# Fitting an antibody to the strands and loops of an RNA-binding protein

A surface that mixes acids, bases and hydrophobic side chains poses an awkward chemical problem. A binder must cover the greasy parts while replacing the water it strips from polar groups, and a charge that suits one spot may be repelled at the next. Here that surface belongs to an RNA-binding protein from Actinomycetota, possibly a single domain of it, and the binder is an antibody Fv.

Target sequence: MCEAVVFLNRGGELERIMDDVVELKPEGDKLLLVDVFGEQKLVSARISEVELMDHRVVLSETGEG

Starting antibody: VH: EVQLVESGGSVVQPGRALRLSCAASGITSSDDGLYWVRQAPGKGLEWLGVIHLARGTTYYADSVKGRFTISRDNSKNTLYLQMNSLRIEDTAVYYCAKAPVIDPDSGEVDTVWGQGTTVTVSS VL: QSVLTQPRSVSGSPGQSVTISCTGTSSDVGYYNSVSWYQQHPGKAPKFMIYDVSKRPSGVPDRFSGSKSGNTASLIISGLQAEDEADYYCSSLGESYNRVFGGGTQLTVL

Folding the sequences together gives this model.
């Protein structure tokens, strides 16, 4: 199992936003998440944690300003 | 701007092979995930597999793993579905599609499907 | 179960609401947030109507909505219009690199 689950931290609350993520890469001011099926999400966030052994990534909102 | 056009569908006998093509135009460096989906007559959609354009990685549905192969030509303009050991159950309209790119902030969803090409497997 | 269960057909009159159900298991619809709905008119490719259970792409009318409870997702279409007559498919992530689809529901607007 090589894919990750990605969570978004909104003021201390974690939301599971994408499963089976195989790529996470910068795209302008956003992050592009890509799952096994090629579905992509473009999120306004930065990486705050990567837990490799648990296949888990936590993002934090970058706020819109 | 992305356009996908499938071709190569035909009538074939069980046990034979067939290669479908998907001509792609307008693909940019930010596009990833091109996949094949099929729809048997009177039935639902079935996802078959994907190629990730940046890395060339492929994934397949269990139902076709080992029999079907997704590949891309050197020009990167054509996606192929190689179908081996065809069965009557493989009779369907085959679509190629660009996986959705979702922007939750704007609500924009960028997705493209081809028109489909028909494969009939019968004796 | 490798196919999500949908009713074969539903019907409604213009202006009414209909609900299309999509039942899977705790290993797909019951587990994943990646649950989608597609609309397909005859001879056309499917159109993406709902993603992540309940979210609408831009350009999809707000009379289309989605929800999920347990292992069952629902597409609700309110204020039915003639152009809503189509086939509707649900889809969910599943185990082992699968995306599973429902068998489809034919919506008739009478």
């Amino acid at each position: 199992m090589c894919e990750a689950v990605v969570f978004l931290n909104r003021g201390g609350e974690l939301e599971r936003i994408m499963d089976d993520v195989v790529e996470l890469k910068p795209e302008g001011d956003k992050l592009l998440l890509v799952d096994v099926f090629g579905e992509q999400k473009l999120v306004s966030a930065r990486i705050s944690e990567v837990e490799l052994m648990d296949h888990r990534v936590v993002l934090s909102e970058t706020g819109e300003g | 701007e992305v356009q996908l056009v499938e071709s190569g569908g035909s009538v074939v006998q069980p046990g034979r092979a067939l290669r479908l093509s998907c001509a792609a135009s307008g693909i940019t460096s930010s596009d990833d995930g091109l996949y094949w989906v099929r729809q048997a007559p009177g039935k639902g959609l079935e996802w078959l597999g994907v190629i990730h354009l940046a890395r060339g990685t492929t994934y397949y549905a269990d139902s076709v793993k080992g029999r079907f192969t997704i590949s891309r030509d050197n020009s990167k303009n054509t996606l192929y579905l190689q179908m081996n050991s065809l069965r009557i159950e493989d009779t369907a309209v085959y679509y190629c599609a660009k996986a959705p790119v979702i922007d939750p902030d704007s609500g924009e969803v960028d997705t493209v499907w081809g028109q489909g090409t028909t494969v009939t497997v019968s004796s | 179960q490798s196919v999500l269960t949908q009713p074969r057909s539903v019907s409604g009159s213009p202006g009414q609401s209909v609900t299309i159900s999509c039942t899977g298991t705790s290993s797909d619809v019951g587990y994943y947030n990646s649950v989608s709905w597609y609309q397909q008119h005859p001879g056309k490719a499917p159109k993406f109507m709902i993603y992540d259970v309940s979210k609408r792409p831009s350009g999809v009318p707000d009379r289309f909505s989605g929800s999920k409870s347990g292992n069952t997702a629902s597409l609700i279409i309110s204020g039915l219009q003639a152009e809503d007559e189509a086939d509707y498919y649900c889809s969910s992530l599943g185990e082992s690199y699968n995306r599973v689809f429902g068998g489809g529901t034919q919506l008739t607007v009478l």

All structures and binding effects here are computed, not measured, and may be mistaken.

Antibody residues carry H: or L: for the heavy or light chain and are numbered sequentially along each; target residues have no prefix. Each mutant is compared with the baseline, the best design so far.

At the start, the antibody's CDR-H3 loop lies along the target strand from E39 to L42. Nearby, H:W47, H:V50, L:L93 and L:R99 gather around the target's F37.

## 1. H:I102L

H:I102L is predicted to diminish binding sharply. The isoleucine rests against E39 and K41 while its backbone hydrogen-bonds to those of Q40 and L42, as neighbouring strands do in a sheet. With leucine, no reliable complex emerges. Isoleucine branches next to the backbone and favors an extended chain, so moving the branch outward may upset both packing and pairing.

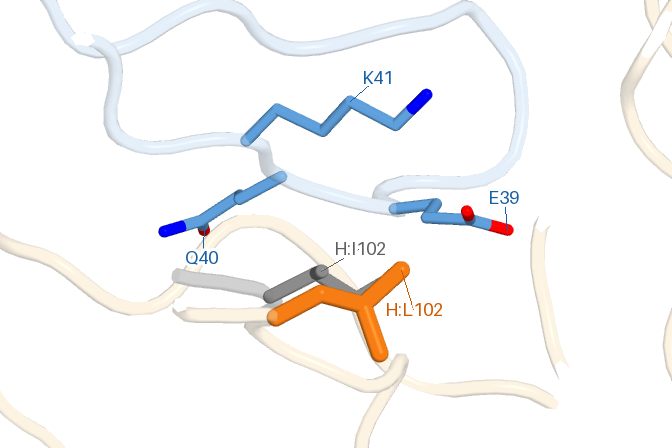
H:I102L overlaid on the baseline pose, with the old side chain gray, the new one orange, and target residues E39, Q40 and K41 blue. Here and below, any dashes link polar atoms that lie close in one sampled model; only those that persist from model to model count as bonds in the text.

## 2. L:Y31R and L:D52S

The mutant combining L:Y31R and L:D52S ranks lower. The backbone of L:Y31 hydrogen-bonds to R16, whereas the new arginine finds no lasting partner. L:D52 forms a salt bridge with K41, which serine reduces to a hydrogen bond. Removing an acid near E39 might ease repulsion, but apparently not enough. Either edit could account for the drop.

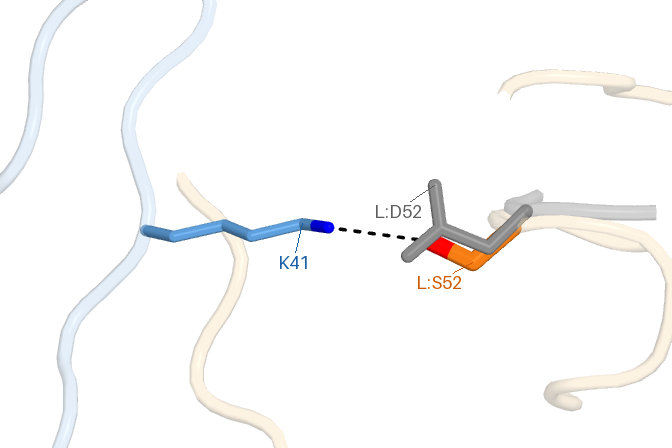
L:D52S beside target residue K41.

## 3. H:D103Y

H:D103Y is expected to hurt badly. The aspartate pairs with the positive charge of K30, and the tyrosine mutant cannot be placed on the target with confidence. Lost attraction is a plausible cause, as is the difficulty of fitting a large ring where a short side chain sits.

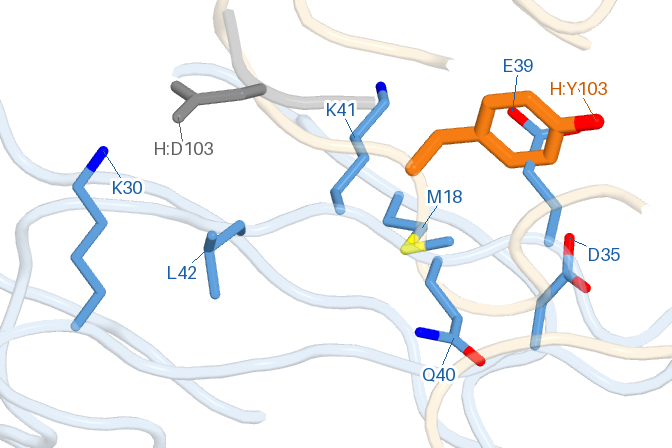
H:D103Y superimposed on the baseline pose, among target residues including M18, K30, Q40 and L42.

## 4. H:S30D and H:R55S

Together, H:S30D and H:R55S rank far lower than the baseline. H:S30, in CDR-H1, only grazes E27 and Q40, while H:R55, in CDR-H2, lies against E23 in a salt bridge. The mutant's binding geometry is uncertain. Both edits make the antibody more negative near target acids, which could explain the result, though their effects cannot be separated.

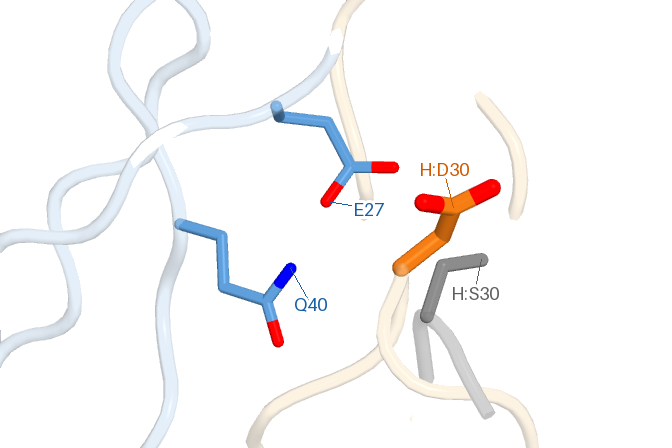
H:S30D laid over the baseline pose, with target residues E27 and Q40.

## 5. H:D105K

A large loss of binding is predicted for H:D105K. This CDR-H3 aspartate makes a salt bridge with K30 and a hydrogen bond with S44; the lysine version has no dependable bound arrangement. Reversing the charge probably turns attraction to K30 into repulsion. A charged lysine also cannot accept hydrogen bonds as aspartate does.

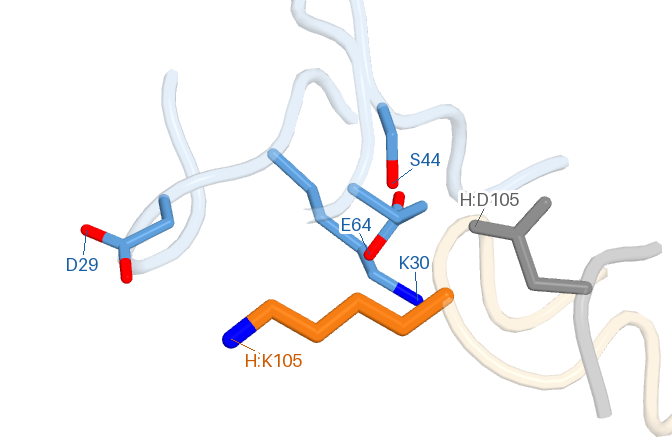
H:D105K overlaid on the baseline pose near target residues D29, K30, S44 and E64.

## 6. L:N98E

With L:N98E, the design ranks much lower. The CDR-L3 asparagine merely brushes F37, yet glutamate leaves the complex poorly defined. So light a contact does not explain the result. One possibility is the cost of removing water from a charge near the hydrophobic cluster around F37.

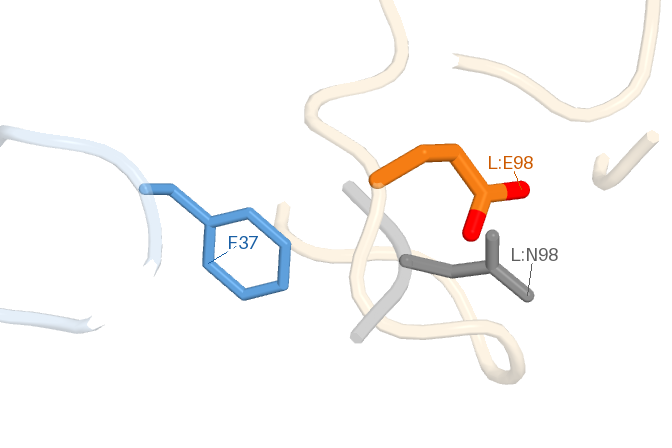
L:N98E next to target residue F37.

## 7. H:R55Y and H:P100V

Pairing H:R55Y with H:P100V is predicted to diminish binding greatly. In the baseline, H:R55 offsets the charge of E23, and H:P100 sits against E39 while pairing its backbone with that of Q40. The mutant yields no trustworthy placement. Tyrosine cannot supply the salt bridge and valine may reshape CDR-H3, but this pair alone cannot show which matters.

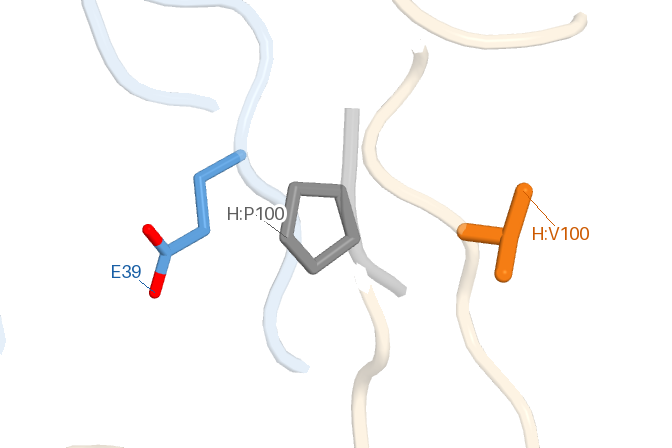
H:P100V from the double mutant, set on the baseline pose beside target residue E39.

## 8. H:P100V

On its own, H:P100V also ranks far lower. The proline's defined contacts with E39 and Q40 again give way to an unresolved complex. Its ring restricts the backbone, which may hold CDR-H3 ready for strand pairing. This edit is sufficient for a large drop, so the effect of H:R55Y remains unknown. The starting antibody is still the baseline.

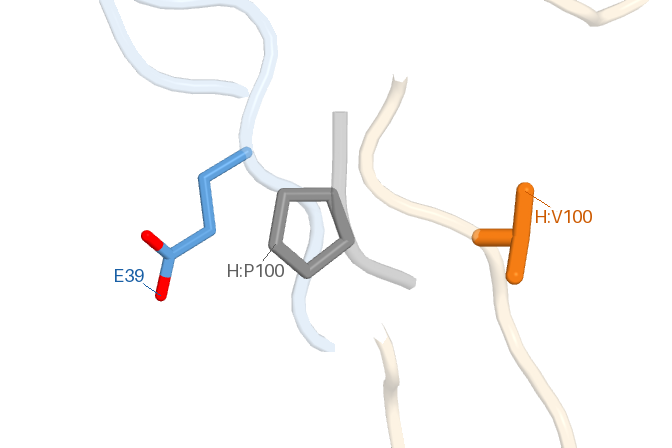
H:P100V alone, overlaid on the baseline pose with target residue E39.

## 9. H:H52N

H:H52N is predicted to boost binding. The CDR-H2 histidine presses on V36 and hydrogen-bonds to its backbone, whereas asparagine only skims D35, V36 and G38.

The gains appear elsewhere. H:D31 now forms a salt bridge with K25 and touches V34, although it also replaces H:D32 as the acid close to E23. Meanwhile, L:R99 loses contact with F37. The benefit may therefore come indirectly, from a better seating of CDR-H1. This mutant becomes the baseline.

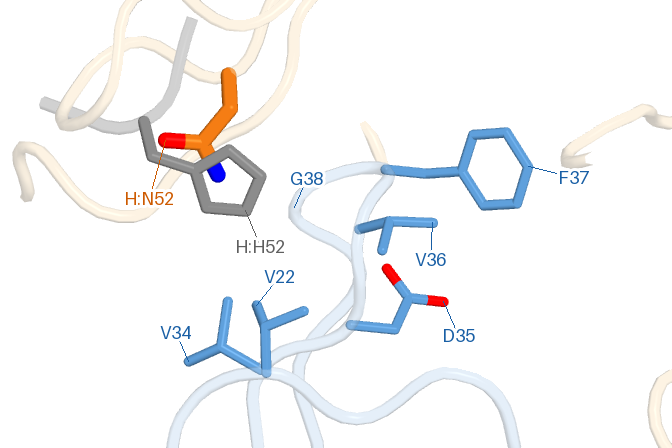
H:H52N with target residues V22 and V34 through G38.

## 10. L:Y97L

L:Y97L is expected to hurt binding severely. In the current baseline, this CDR-L3 tyrosine hydrogen-bonds to E3 and lies against E3, D20, V36 and F37. Leucine still meets E3 and D20 but loses the hydrogen bond and the hydrophobic neighbours, suggesting that a broad ring with a polar tip suits this spot. Farther away, the H:D105 salt bridge to K30 and the L:N33 hydrogen bond to the R16 backbone also disappear.

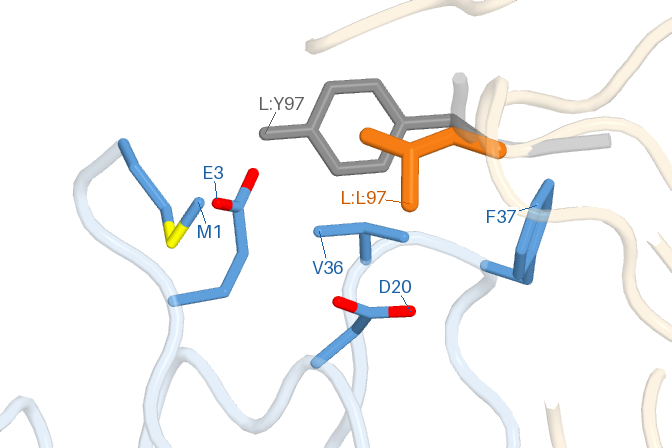
L:Y97L among target residues M1, E3, D20, V36 and F37.

## 11. H:N52R

H:N52R leaves the ranking about the same. Unlike the loosely engaged asparagine, arginine forms a salt bridge with E23, hydrogen-bonds to the D35 backbone and leans on F37 and G38. The backbone of H:S30 also gains a hydrogen bond to Q40.

However, H:D31 gives up K25 and V34, and the unfavorable approach to E23 shifts back to H:D32. Gains and losses seem to cancel, which is why an edit must be judged across the whole interface. The baseline keeps asparagine.

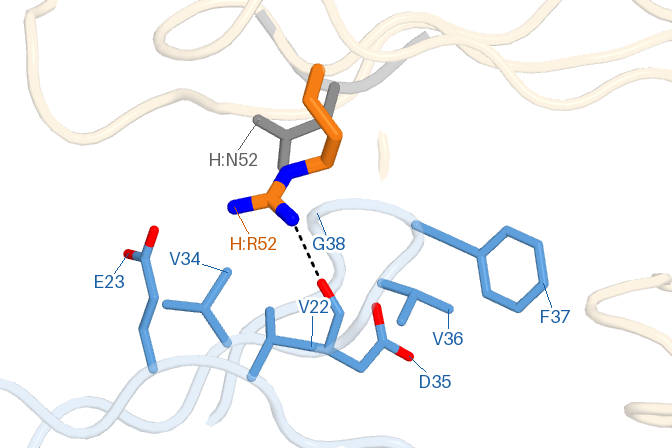
H:N52R with target residues V22, E23 and V34 through G38.

## 12. H:D103E

The H:D103E mutant ranks far lower. Aspartate bridges to K30, and although glutamate retains the charge, no convincing bound structure results. Taken with the tyrosine mutant, this suggests that size and geometry matter here. Even one extra methylene may misplace the carboxylate or disturb the loop.

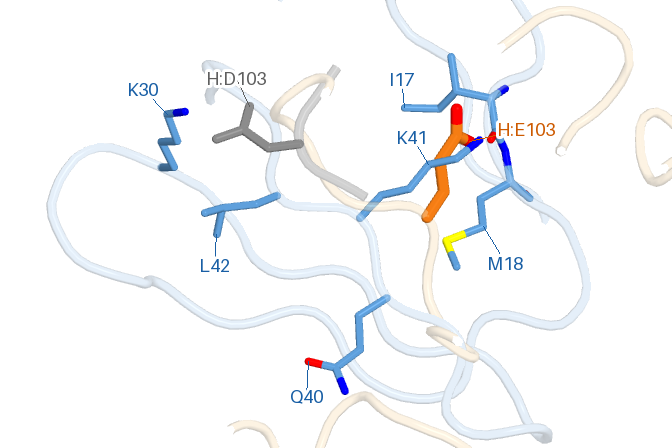
H:D103E superimposed on the baseline pose, with target residues I17, M18, K30 and Q40 through L42.

## 13. L:L93N

Predicted binding is essentially unchanged by L:L93N. Leucine contacts F37, and asparagine preserves that contact while adding a hydrogen bond to D20. The new bond may simply repay the cost of taking an amide out of water. Leucine stays in the baseline.

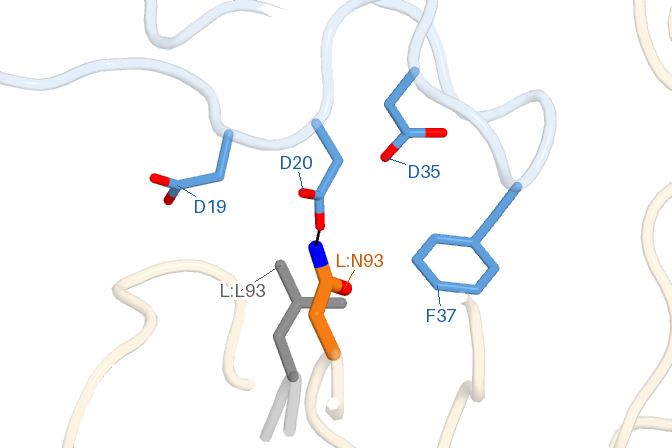
L:L93N near target residues D19, D20, D35 and F37.

## 14. L:N33L and L:N98Q

L:N33L and L:N98Q together are expected to help. In CDR-L1, L:N33 hydrogen-bonds to the R16 backbone; leucine instead nestles against I17 and uses its own backbone to hydrogen-bond to D19. L:Q98, like the asparagine before it, hardly reaches F37.

Covering hydrophobic I17 is a reasonable explanation, but neither edit is tested alone. Glutamine's acceptance in this pair also hints that charge, more than length, lies behind the L:N98E result. Both edits enter the baseline.

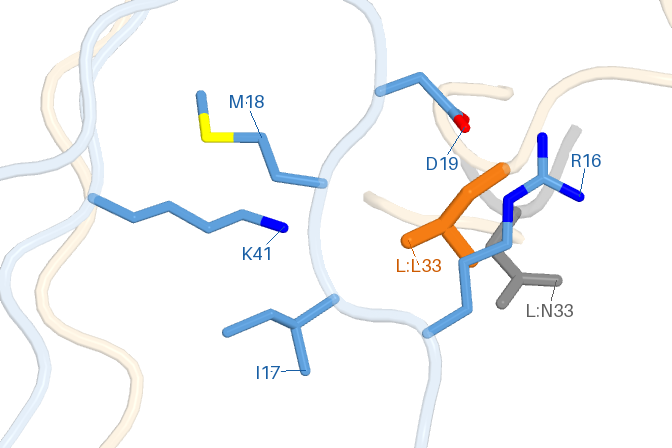
L:N33L beside target residues R16 through D19 and K41.

## 15. H:P104I

H:P104I ranks higher and is carried forward. Proline makes only glancing contact with L42 and V43. Isoleucine fits against I17, K41 and V43, and its backbone hydrogen-bonds with that of L42. Proline lacks a backbone NH, so replacing it plausibly extends the strand pairing while adding hydrophobic contact.

Other residues close in too: H:D103 meets L42, H:D105 meets V43, and H:G33 pairs its backbone with that of G38.

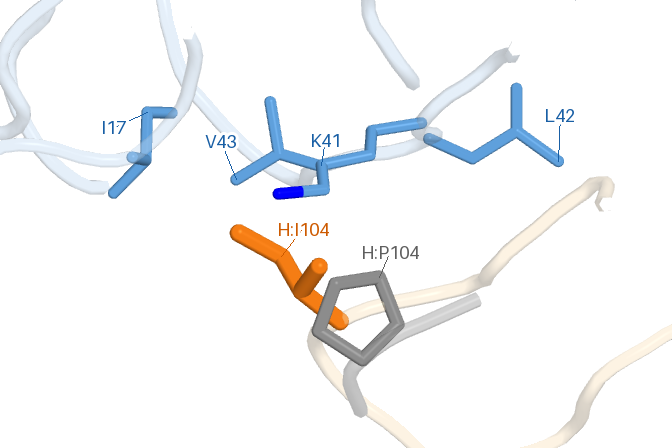
H:P104I with target residues I17, K41, L42 and V43.

## The resulting design and the target's preferences

The best design overall carries H:H52N, H:P104I, L:N33L and L:N98Q, and ranks far higher than the start in predicted binding.

Final antibody: VH: EVQLVESGGSVVQPGRALRLSCAASGITSSDDGLYWVRQAPGKGLEWLGVINLARGTTYYADSVKGRFTISRDNSKNTLYLQMNSLRIEDTAVYYCAKAPVIDIDSGEVDTVWGQGTTVTVSS VL: QSVLTQPRSVSGSPGQSVTISCTGTSSDVGYYLSVSWYQQHPGKAPKFMIYDVSKRPSGVPDRFSGSKSGNTASLIISGLQAEDEADYYCSSLGESYQRVFGGGTQLTVL

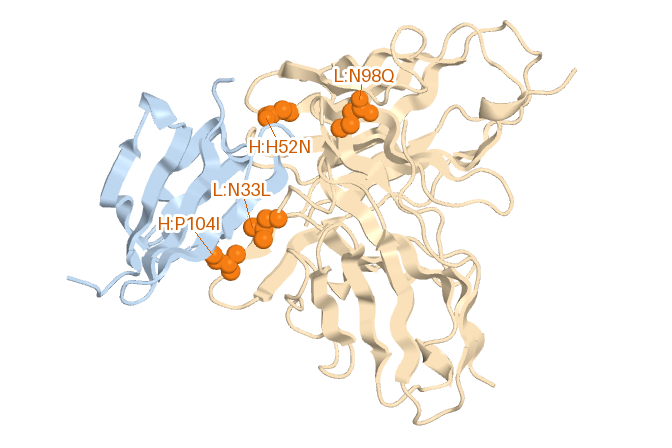
The whole final complex, with the target pale blue, the antibody pale orange, and side chains that differ from the start as orange spheres.

The predictions favor a CDR-H3 that pairs its backbone with Q40 and L42. Proline suits H:P100, while isoleucine suits H:I102 and H:I104, so the value of a rigid residue depends on where it falls along the strand. The short acids H:D103 and H:D105 complement K30.

Around V36 and F37, the favored surface is largely aromatic and hydrophobic, built from H:W47, H:V50, H:Y59 and L:Y97, whose polar tip can also serve E3. L:L33 and H:I104 cover I17. Salt bridges join H:D31 to K25, L:D52 to K41, L:K55 to E15 and L:R99 to E39. There is some latitude at H:N52, where arginine does about as well, and at L:L93, which accepts asparagine.

The predictions argue against enlarging H:D103, reversing the charge of H:D105, trading the ring of L:Y97 for leucine, or putting glutamate at L:Q98. They also warn against treating similar side chains as interchangeable in CDR-H3, where a shifted branch or an added methylene is expected to be very costly.